Q: What is the target?

A: It is a glutathione S-transferase from Sphingomonas, or possibly one domain of it.

Q: And the site? The binder is a 68-residue miniprotein, and these are the sequences.

Target: MLTFAPMVDSETTRLVLRHYGIPYVERDHLFGWVSLLTLLHGGYGAVPLVYRLGMRLTGPRPIVDRCDAALPAATRLVPVEPDLNRQVEADWKTFNGGMGADTAVFAYFHLLPARALMTPIFAAPVPPAEARLTPMVYPVLRFLFRTLLRLSPARATQAADNIRAAFDATDLRIADGRRYLCGDRLTLGDIALAAASAPLLQPAGYGAKMPPVDAMPDAIANFIGELRAHPTAAFVDRLYADAFGAATADAD

Starting binder: SYHLSPRERYLAPRMKIFLRRIADMAKDNGGLSEEIKESLKHIVKFFAEQEGLSDDYVKALNEFIDSL

Predicted complex (target, then binder):
Amino acid sequence: MLTFAPMVDSETTRLVLRHYGIPYVERDHLFGWVSLLTLLHGGYGAVPLVYRLGMRLTGPRPIVDRCDAALPAATRLVPVEPDLNRQVEADWKTFNGGMGADTAVFAYFHLLPARALMTPIFAAPVPPAEARLTPMVYPVLRFLFRTLLRLSPARATQAADNIRAAFDATDLRIADGRRYLCGDRLTLGDIALAAASAPLLQPAGYGAKMPPVDAMPDAIANFIGELRAHPTAAFVDRLYADAFGAATADAD
Amino acid sequence: SYHLSPRERYLAPRMKIFLRRIADMAKDNGGLSEEIKESLKHIVKFFAEQEGLSDDYVKALNEFIDSL
């Protein structure tokens, strides 16, 4: 898996591969570098790129679609029953498409200006040569994220409001003590919620490093504290502990 | 004009496409800053070292960056 480690789609892909029991080797790169390598190999610059499935797959959804097609309908992450299918597709749009984008906008808006804080975060998972390059290319990384995500104070405020609304709605939905978003069955919606919220919540088993919350700027540190008080945060923690095969399960 | 190998003649246009895309993104913000241009030159040098490309390749791409 060729990827940029902090991306929501990278975490979604990790969780999908874990669910299907697909072993993988993660090769983390600096953001613009993965896009350049993909272009040189004839791709579109999209990440994460997965080779193991006998083809080149980009992003988590094509992996789900291929793996589910090989499974009995009752075991799929995307159910075939019409009402349940519609709910899971709506959850995918809400969490992967909506909250995932809002998490990226909010987190990068508040963290990218903190060069000293974020340089080691970007450098830690990449090859040693790219790690040494990271401080020298940080201005390009910041420029790319600012431009591609159209970062602004207004968009960061809207992203936080959207994330809070999604947490509020999820709190109501899980208030009956349900095991998963759709009841007793794990679906792609649960993975999307977990992956989209993980960069902020930082549950045990999250597949990337983030700065310690107490080292972050107050605006993002306070927001993380707010989100962690929601029932949704405990629900995500439980998904990571129980549903995704957390590393703590293999302590012996 | 620089003396590029056949492989460098293949790779240089693809690097220029990448660099021009970044320059185009900066167009509405007054173009590329000198700080960003220097960072792009680090990317070109790093790529050349990884791929075993010549100093002439690096010089050609650095002149291209300066022209953006």

A: The site is mostly helical and hydrophobic. It takes in the target's W33, L36 and L40, and a stretch from A129 to L148. The binder's first two helices lie against it. All structures and outcomes here are computed, and none has been tested experimentally.

Q: What does the binder swap L40G do?

A: Predicted affinity is lower. The binder's L40, in helix 2, rests against target V140, which glycine hardly reaches. Losing the side chain probably leaves a gap, and glycine also tends to loosen a helix.

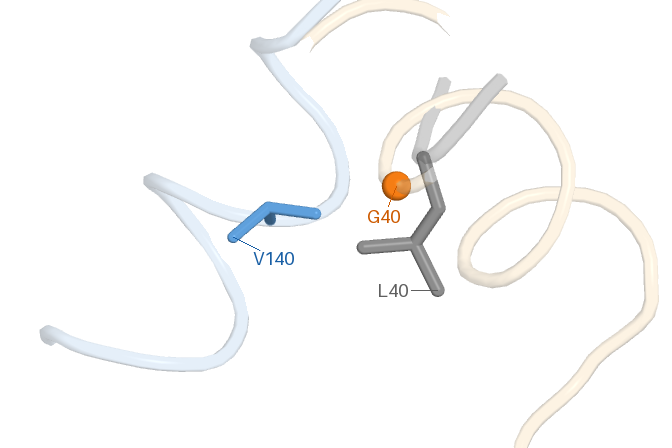
Binder swap L40G beside target V140, with the old side chain in gray, the new one in orange and target residues in blue. The close-ups each come from a single predicted structure, whose polar contacts are dashed; only those that persist from model to model count as bonds in the text.

Q: What about I43V, one turn along?

A: It is predicted to be harmless, with no real gain, so the starting design remains the current lead. Both side chains meet target V137. Valine is one carbon shorter but still branched and hydrophobic, which seems to be enough here.

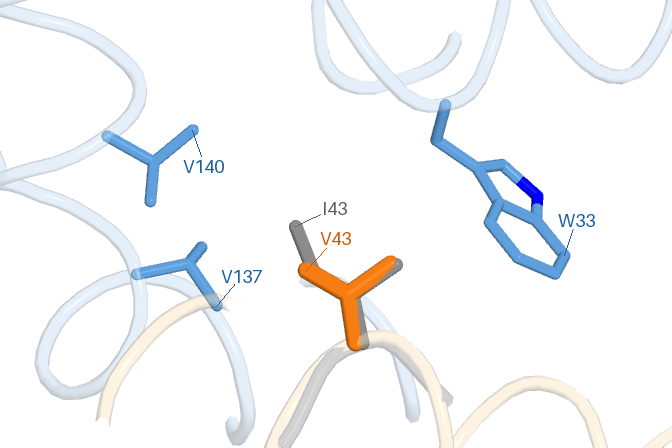
Swap I43V with target W33, V137 and V140.

Q: How does F46V+F47L fare, further along helix 2?

A: The modelled interface deteriorates. The binder's F46 spans target W33, A129, E130 and L133, whereas valine reaches only W33 and L133. Leucine at 47 keeps the old contacts with target W33 and L40 and adds target L36. Elsewhere, binder I22 loses target F143. The reduced coverage at 46 is a plausible cause, but this mutant cannot separate the two swaps.

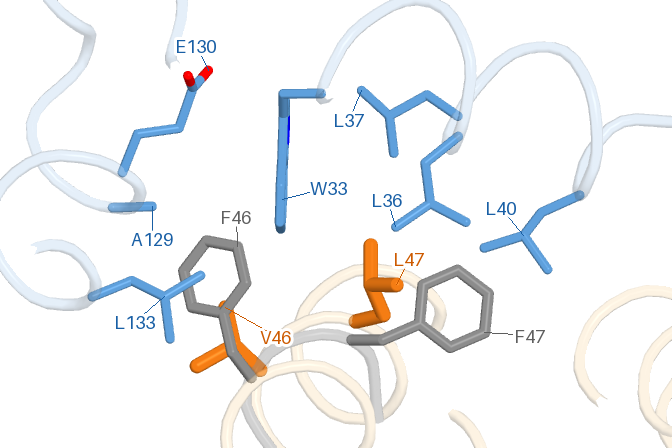
Swaps F46V+F47L among target residues including W33, L36, L40 and L133.

Q: And L40A+F46L?

A: This pair is predicted to diminish binding. Leucine at 46 keeps all four of the phenylalanine's partners, while alanine at 40 only grazes target V140. That points toward position 40, though leucine may also fit less closely than the ring it replaces.

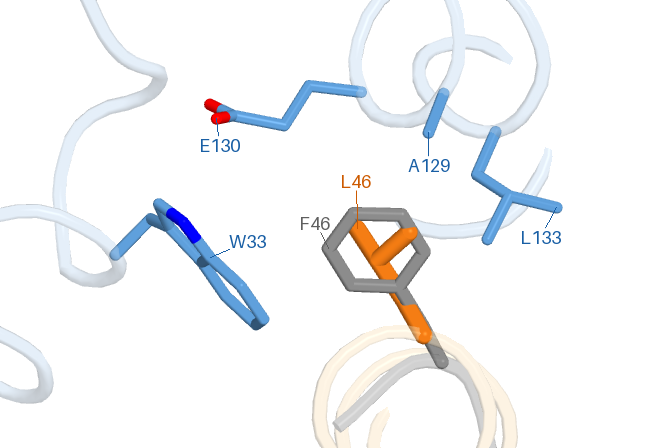
Swap F46L with target W33, A129, E130 and L133.

Q: What happens with E35W+I43Y+F46I?

A: Predicted affinity is far lower, and the binder has no reliable placement, so the new contacts are unknown. In the current lead, E35 forms a salt bridge with target R115 and touches P139, I43 meets target V137, and F46 covers the patch around target W33. Tryptophan cannot form that bridge, tyrosine may crowd its spot, and isoleucine offers less surface. Any of these could contribute.

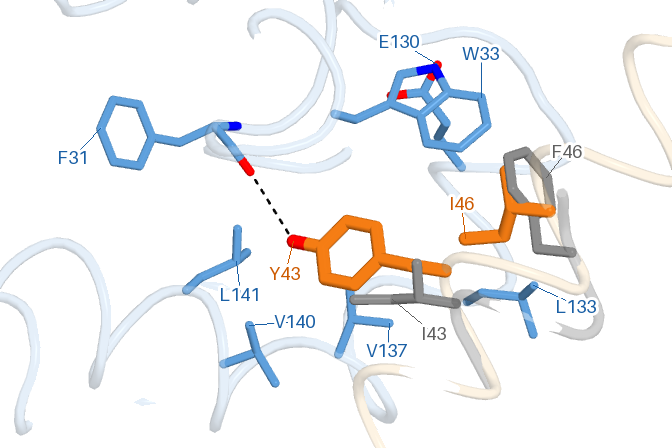
Swaps F46I and I43Y near target W33, L133, V137 and V140.

Q: What does H42R do?

A: It is predicted to be harmful. The binder's H42, in helix 2, leans on target M136, and so does arginine, so the contacts do not explain the loss. A compact ring may suit the methionine better than a long, charged chain.

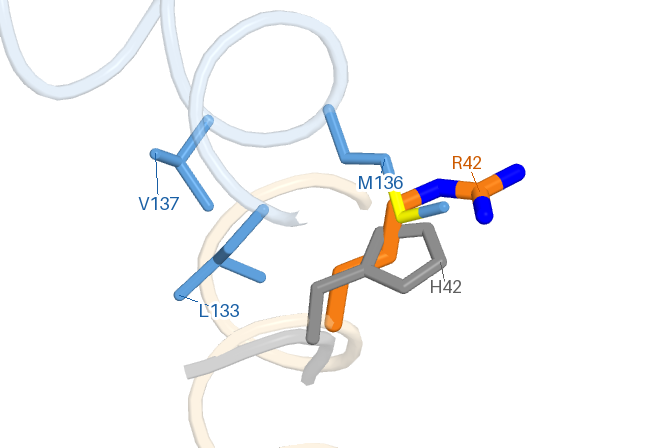
Swap H42R beside target L133, M136 and V137.

Q: Over in helix 1, what about R14I?

A: Predicted affinity is about the same, and the swap is not kept. Isoleucine touches target L40 as arginine does, and binder F47 picks up target L36. The arginine's charge appears unnecessary in this design, where a nonpolar side chain serves equally well.

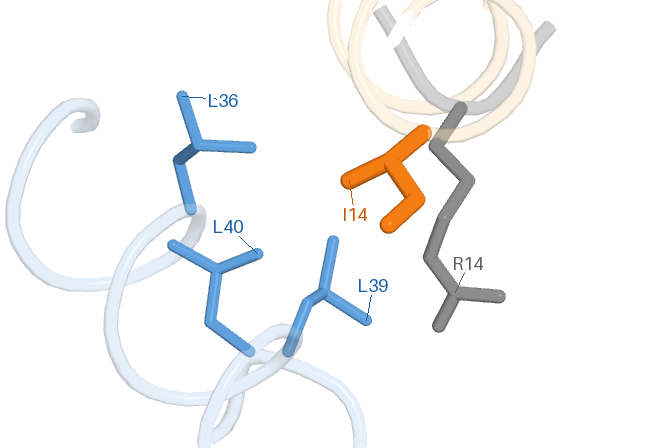
Swap R14I with target L36, L39 and L40.

Q: How about L40R on the binder?

A: The modelled interface deteriorates sharply, leaving no trustworthy arrangement of the two proteins. Leucine gives target V140 a hydrophobic partner. Arginine would bring a charge to that greasy surface, and burying it is probably costly.

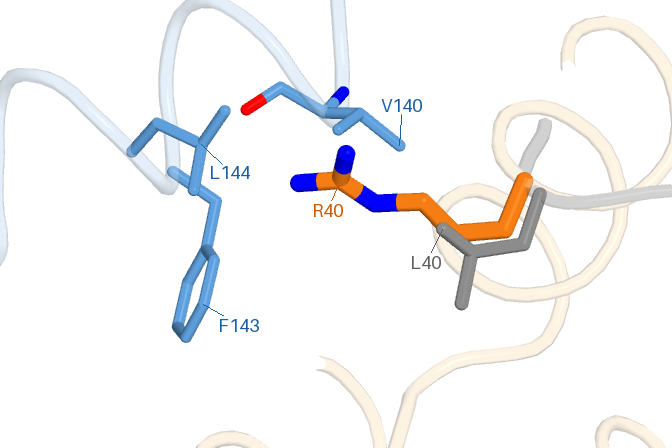
Swap L40R, laid onto the earlier design's pose, near target V140, F143 and L144.

Q: What comes of N29E+F47I?

A: Together they are predicted to boost binding, and this mutant becomes the current lead. The binder's N29, in the loop between the two helices, has no stable partner, but glutamate there forms a salt bridge with target R146. Isoleucine at 47 gives up the phenylalanine's contacts with target W33 and L40.

The binder also shifts. Its F18 moves from target L36 to L37, its R14 leaves target L40, and its F46 leaves target W33. The new charge pair is an appealing explanation, but neither swap is tested alone.

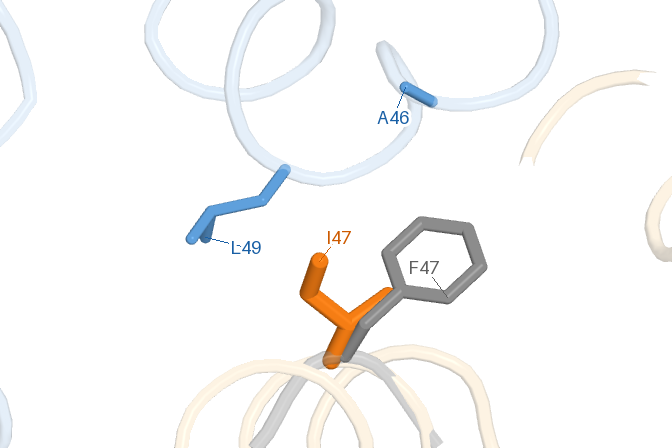
Swap F47I near target A46 and L49, with the old binder laid onto the new pose.

Q: On that design, what does the binder's L40A do by itself?

A: Predicted affinity is lower. Alanine scarcely reaches target V140, the binder shifts, and its F18 loses target L37. Since alanine favors helices, this suggests that the missing hydrophobic bulk matters, as it likely does with glycine.

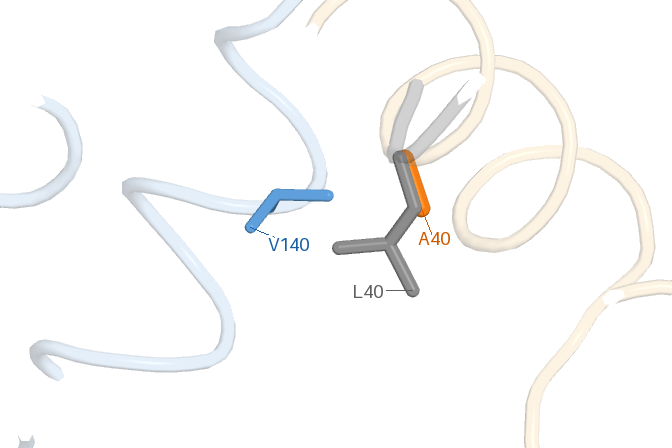
Binder swap L40A opposite target V140.

Q: And R14H+Q50M?

A: The combination is predicted to be harmful. The binder's R14 has no lasting contact in the current lead, while histidine reaches target L39 and G42. Position 50, in helix 2, finds no steady partner with either side chain. As the binder moves, its F46 gains target W33 and its I47 gains target L36, but its F18 loses target L37 and its I36 loses target P139. The trade seems unfavorable, with no clear culprit.

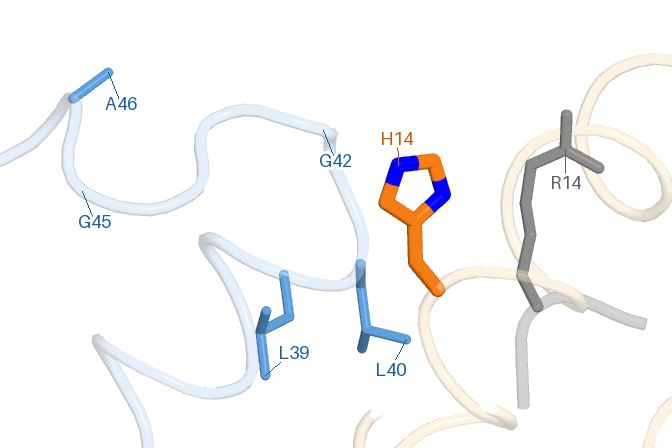
Swap R14H near target L39, L40 and G42.

Q: What about M15H+M25Y+Q50E?

A: These swaps are predicted to diminish binding. In helix 1, histidine at 15 meets target L40 and hydrogen-bonds to its backbone, where methionine has no regular partner. Tyrosine at 25 keeps target F143 and T147 but exchanges L144 for L148. Glutamate at 50 touches target H41 and also comes close to target E130, a like charge.

The binder shifts, its R7 and Y10 gain hydrogen bonds to the target's backbone, and its F18 returns from target L37 to L36, while its S39 loses target V140. Charge repulsion or a poorer fit at 25 may outweigh the added bonds.

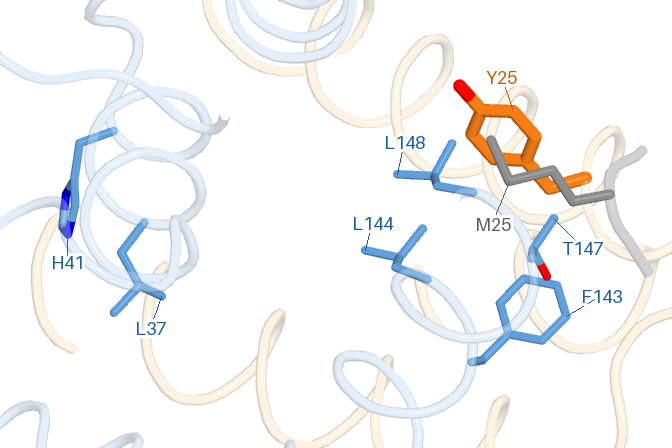
Swap M25Y with target F143, L144, T147 and L148.

Q: How does Y10W+L11Y+I36L turn out?

A: The modelled interface improves, and all three swaps pass into the current lead. Binder positions 10 and 11, in helix 1, have no steady contacts beforehand. Now W10 brushes target L40 and H41, and Y11 settles against target L40. In helix 2, leucine at 36 keeps target P139 and F143 and adds V140. Binder F18 loses target L37, and binder S39 loses target V140. Fuller cover of both hydrophobic patches may explain the gain, though no single swap can take the credit.

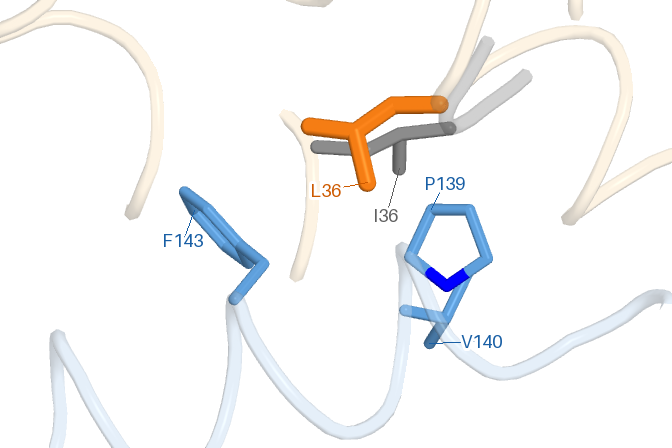
Binder swap I36L against target P139, V140 and F143.

Q: What is the result of F18M+I43N?

A: Predicted affinity is much lower, and the binder finds no dependable position. In the current lead, its F18 lies against target L36, and its I43 against target V137 and V140. Asparagine would put a polar amide against two valines, and methionine replaces a rigid ring with a flexible chain. Either or both could be responsible.

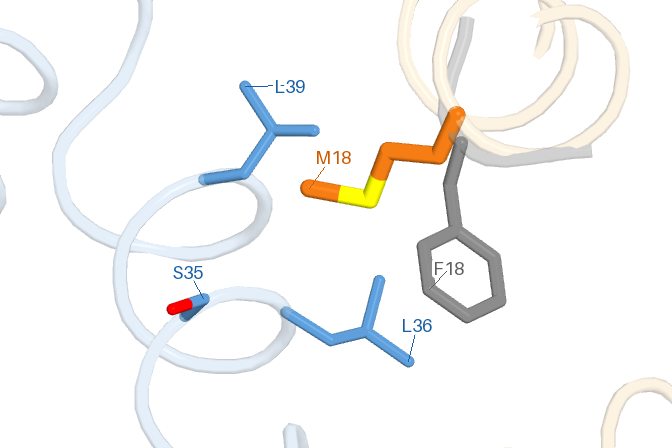
Swap F18M, laid onto the earlier design's pose, near target S35, L36 and L39.

Q: And W10V?

A: It is predicted to be helpful, so valine joins the current lead. The tryptophan only skims target L40 and H41, and valine makes no steady contact at all. However, binder R14 gains a hydrogen bond to the backbone of target L40. Removing the bulky ring may let this part of helix 1 settle more closely.

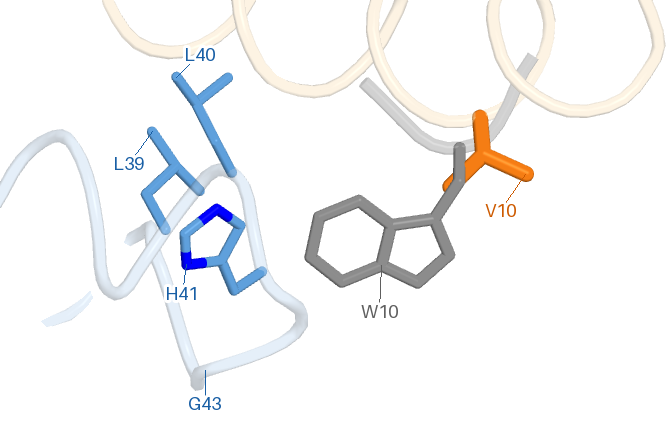
Swap W10V near target L39, L40 and H41.

Q: What does the binder's L36M do?

A: The modelled interface deteriorates. Methionine meets target P139, V140 and F143 just as leucine does, so the contacts leave the difference unexplained. Leucine's particular shape may simply fit this spot better.

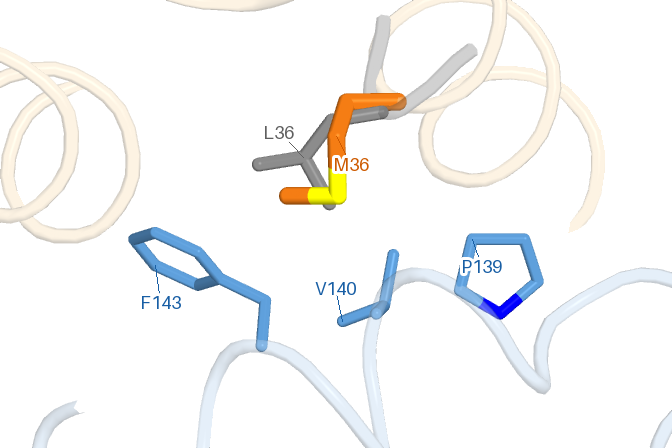
Binder swap L36M with target P139, V140 and F143.

Q: What about I22Y?

A: It is predicted to diminish binding. The binder's I22, in helix 1, touches target F143, and tyrosine extends to V140 and L144 as well, while binder Y11 loses target H41. More contacts need not mean a better fit: the ring may be too large, or its hydroxyl ill suited to these nonpolar neighbors.

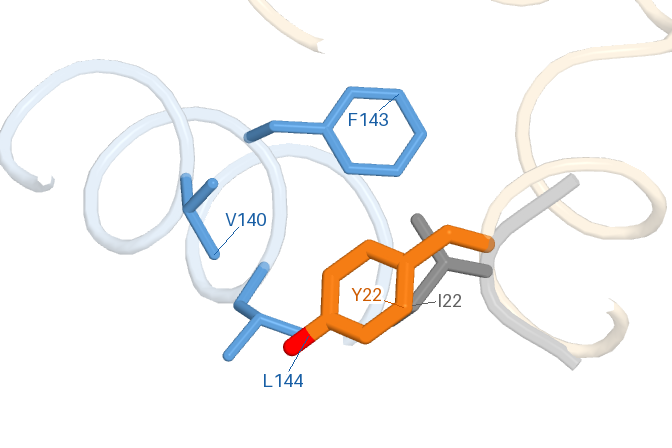
Swap I22Y beside target V140, F143 and L144.

Q: And M15F+S39G+I43Y?

A: This mutant is predicted to be very harmful. Binder position 15 moves from target L40 to target L36. The binder's S39, in helix 2, hydrogen-bonds to the backbone of target M136 and touches P139, and glycine loses both. Tyrosine at 43 adds target W33 and L133 to the two valines.

Binder I22 and F46 gain contacts, but binder E35 loses its salt bridge with target R115, and binder Y11 and E51 both lose target H41. Both mutants containing I43Y fare far worse, which suggests crowding, though each carries other swaps.

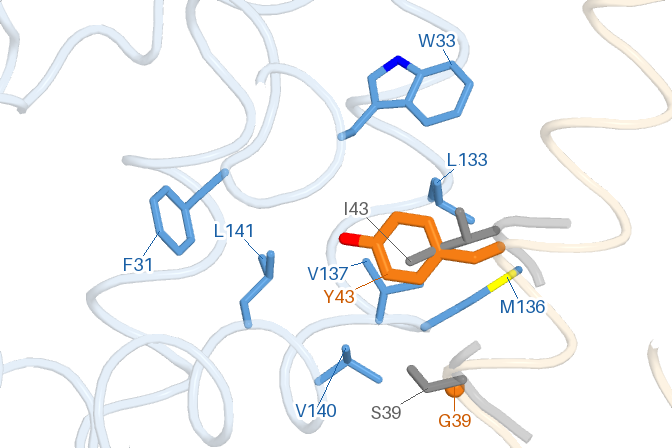
Swaps I43Y and S39G near target W33, L133, M136, V137 and V140.

Q: Which design is best overall?

A: It is the one carrying Y10V+L11Y+N29E+I36L+F47I. Its predicted affinity is far higher than the starting design's, and its interface is modelled with confidence.

Final binder: SYHLSPRERVYAPRMKIFLRRIADMAKDEGGLSEELKESLKHIVKFIAEQEGLSDDYVKALNEFIDSL

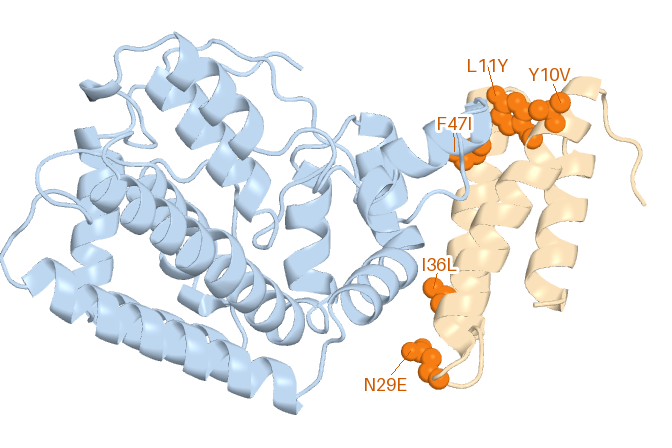
The final complex, with the target in pale blue, the binder in pale orange and side chains that differ from the start as orange spheres.

Q: What does this target want from a binder?

A: The predictions favor well-fitted hydrophobic side chains along target V137, V140 and F143. That means leucine at binder positions 36 and 40, isoleucine at 22, and isoleucine or valine at 43, with binder M25 extending the cover to target L144, T147 and L148. On the other patch, binder Y11, M15, F18, F46 and I47 cover target W33, L36 and L40, although none of these is tested singly.

Polar contacts complete the favored design. Binder E29 and E35 pair with target R146 and R115, binder E51 hydrogen-bonds to target H41, and binder R14, R21 and S39 bond to the target's backbone. Binder position 42 does better with histidine than arginine, and 10 with valine than tryptophan.

The predictions argue against a small or charged residue at binder position 40, tyrosine at 22 and methionine at 36. Less certainly, since the evidence comes from combined swaps, they also disfavor bulky or polar residues at 43, glycine at 39 and a negative charge near target E130.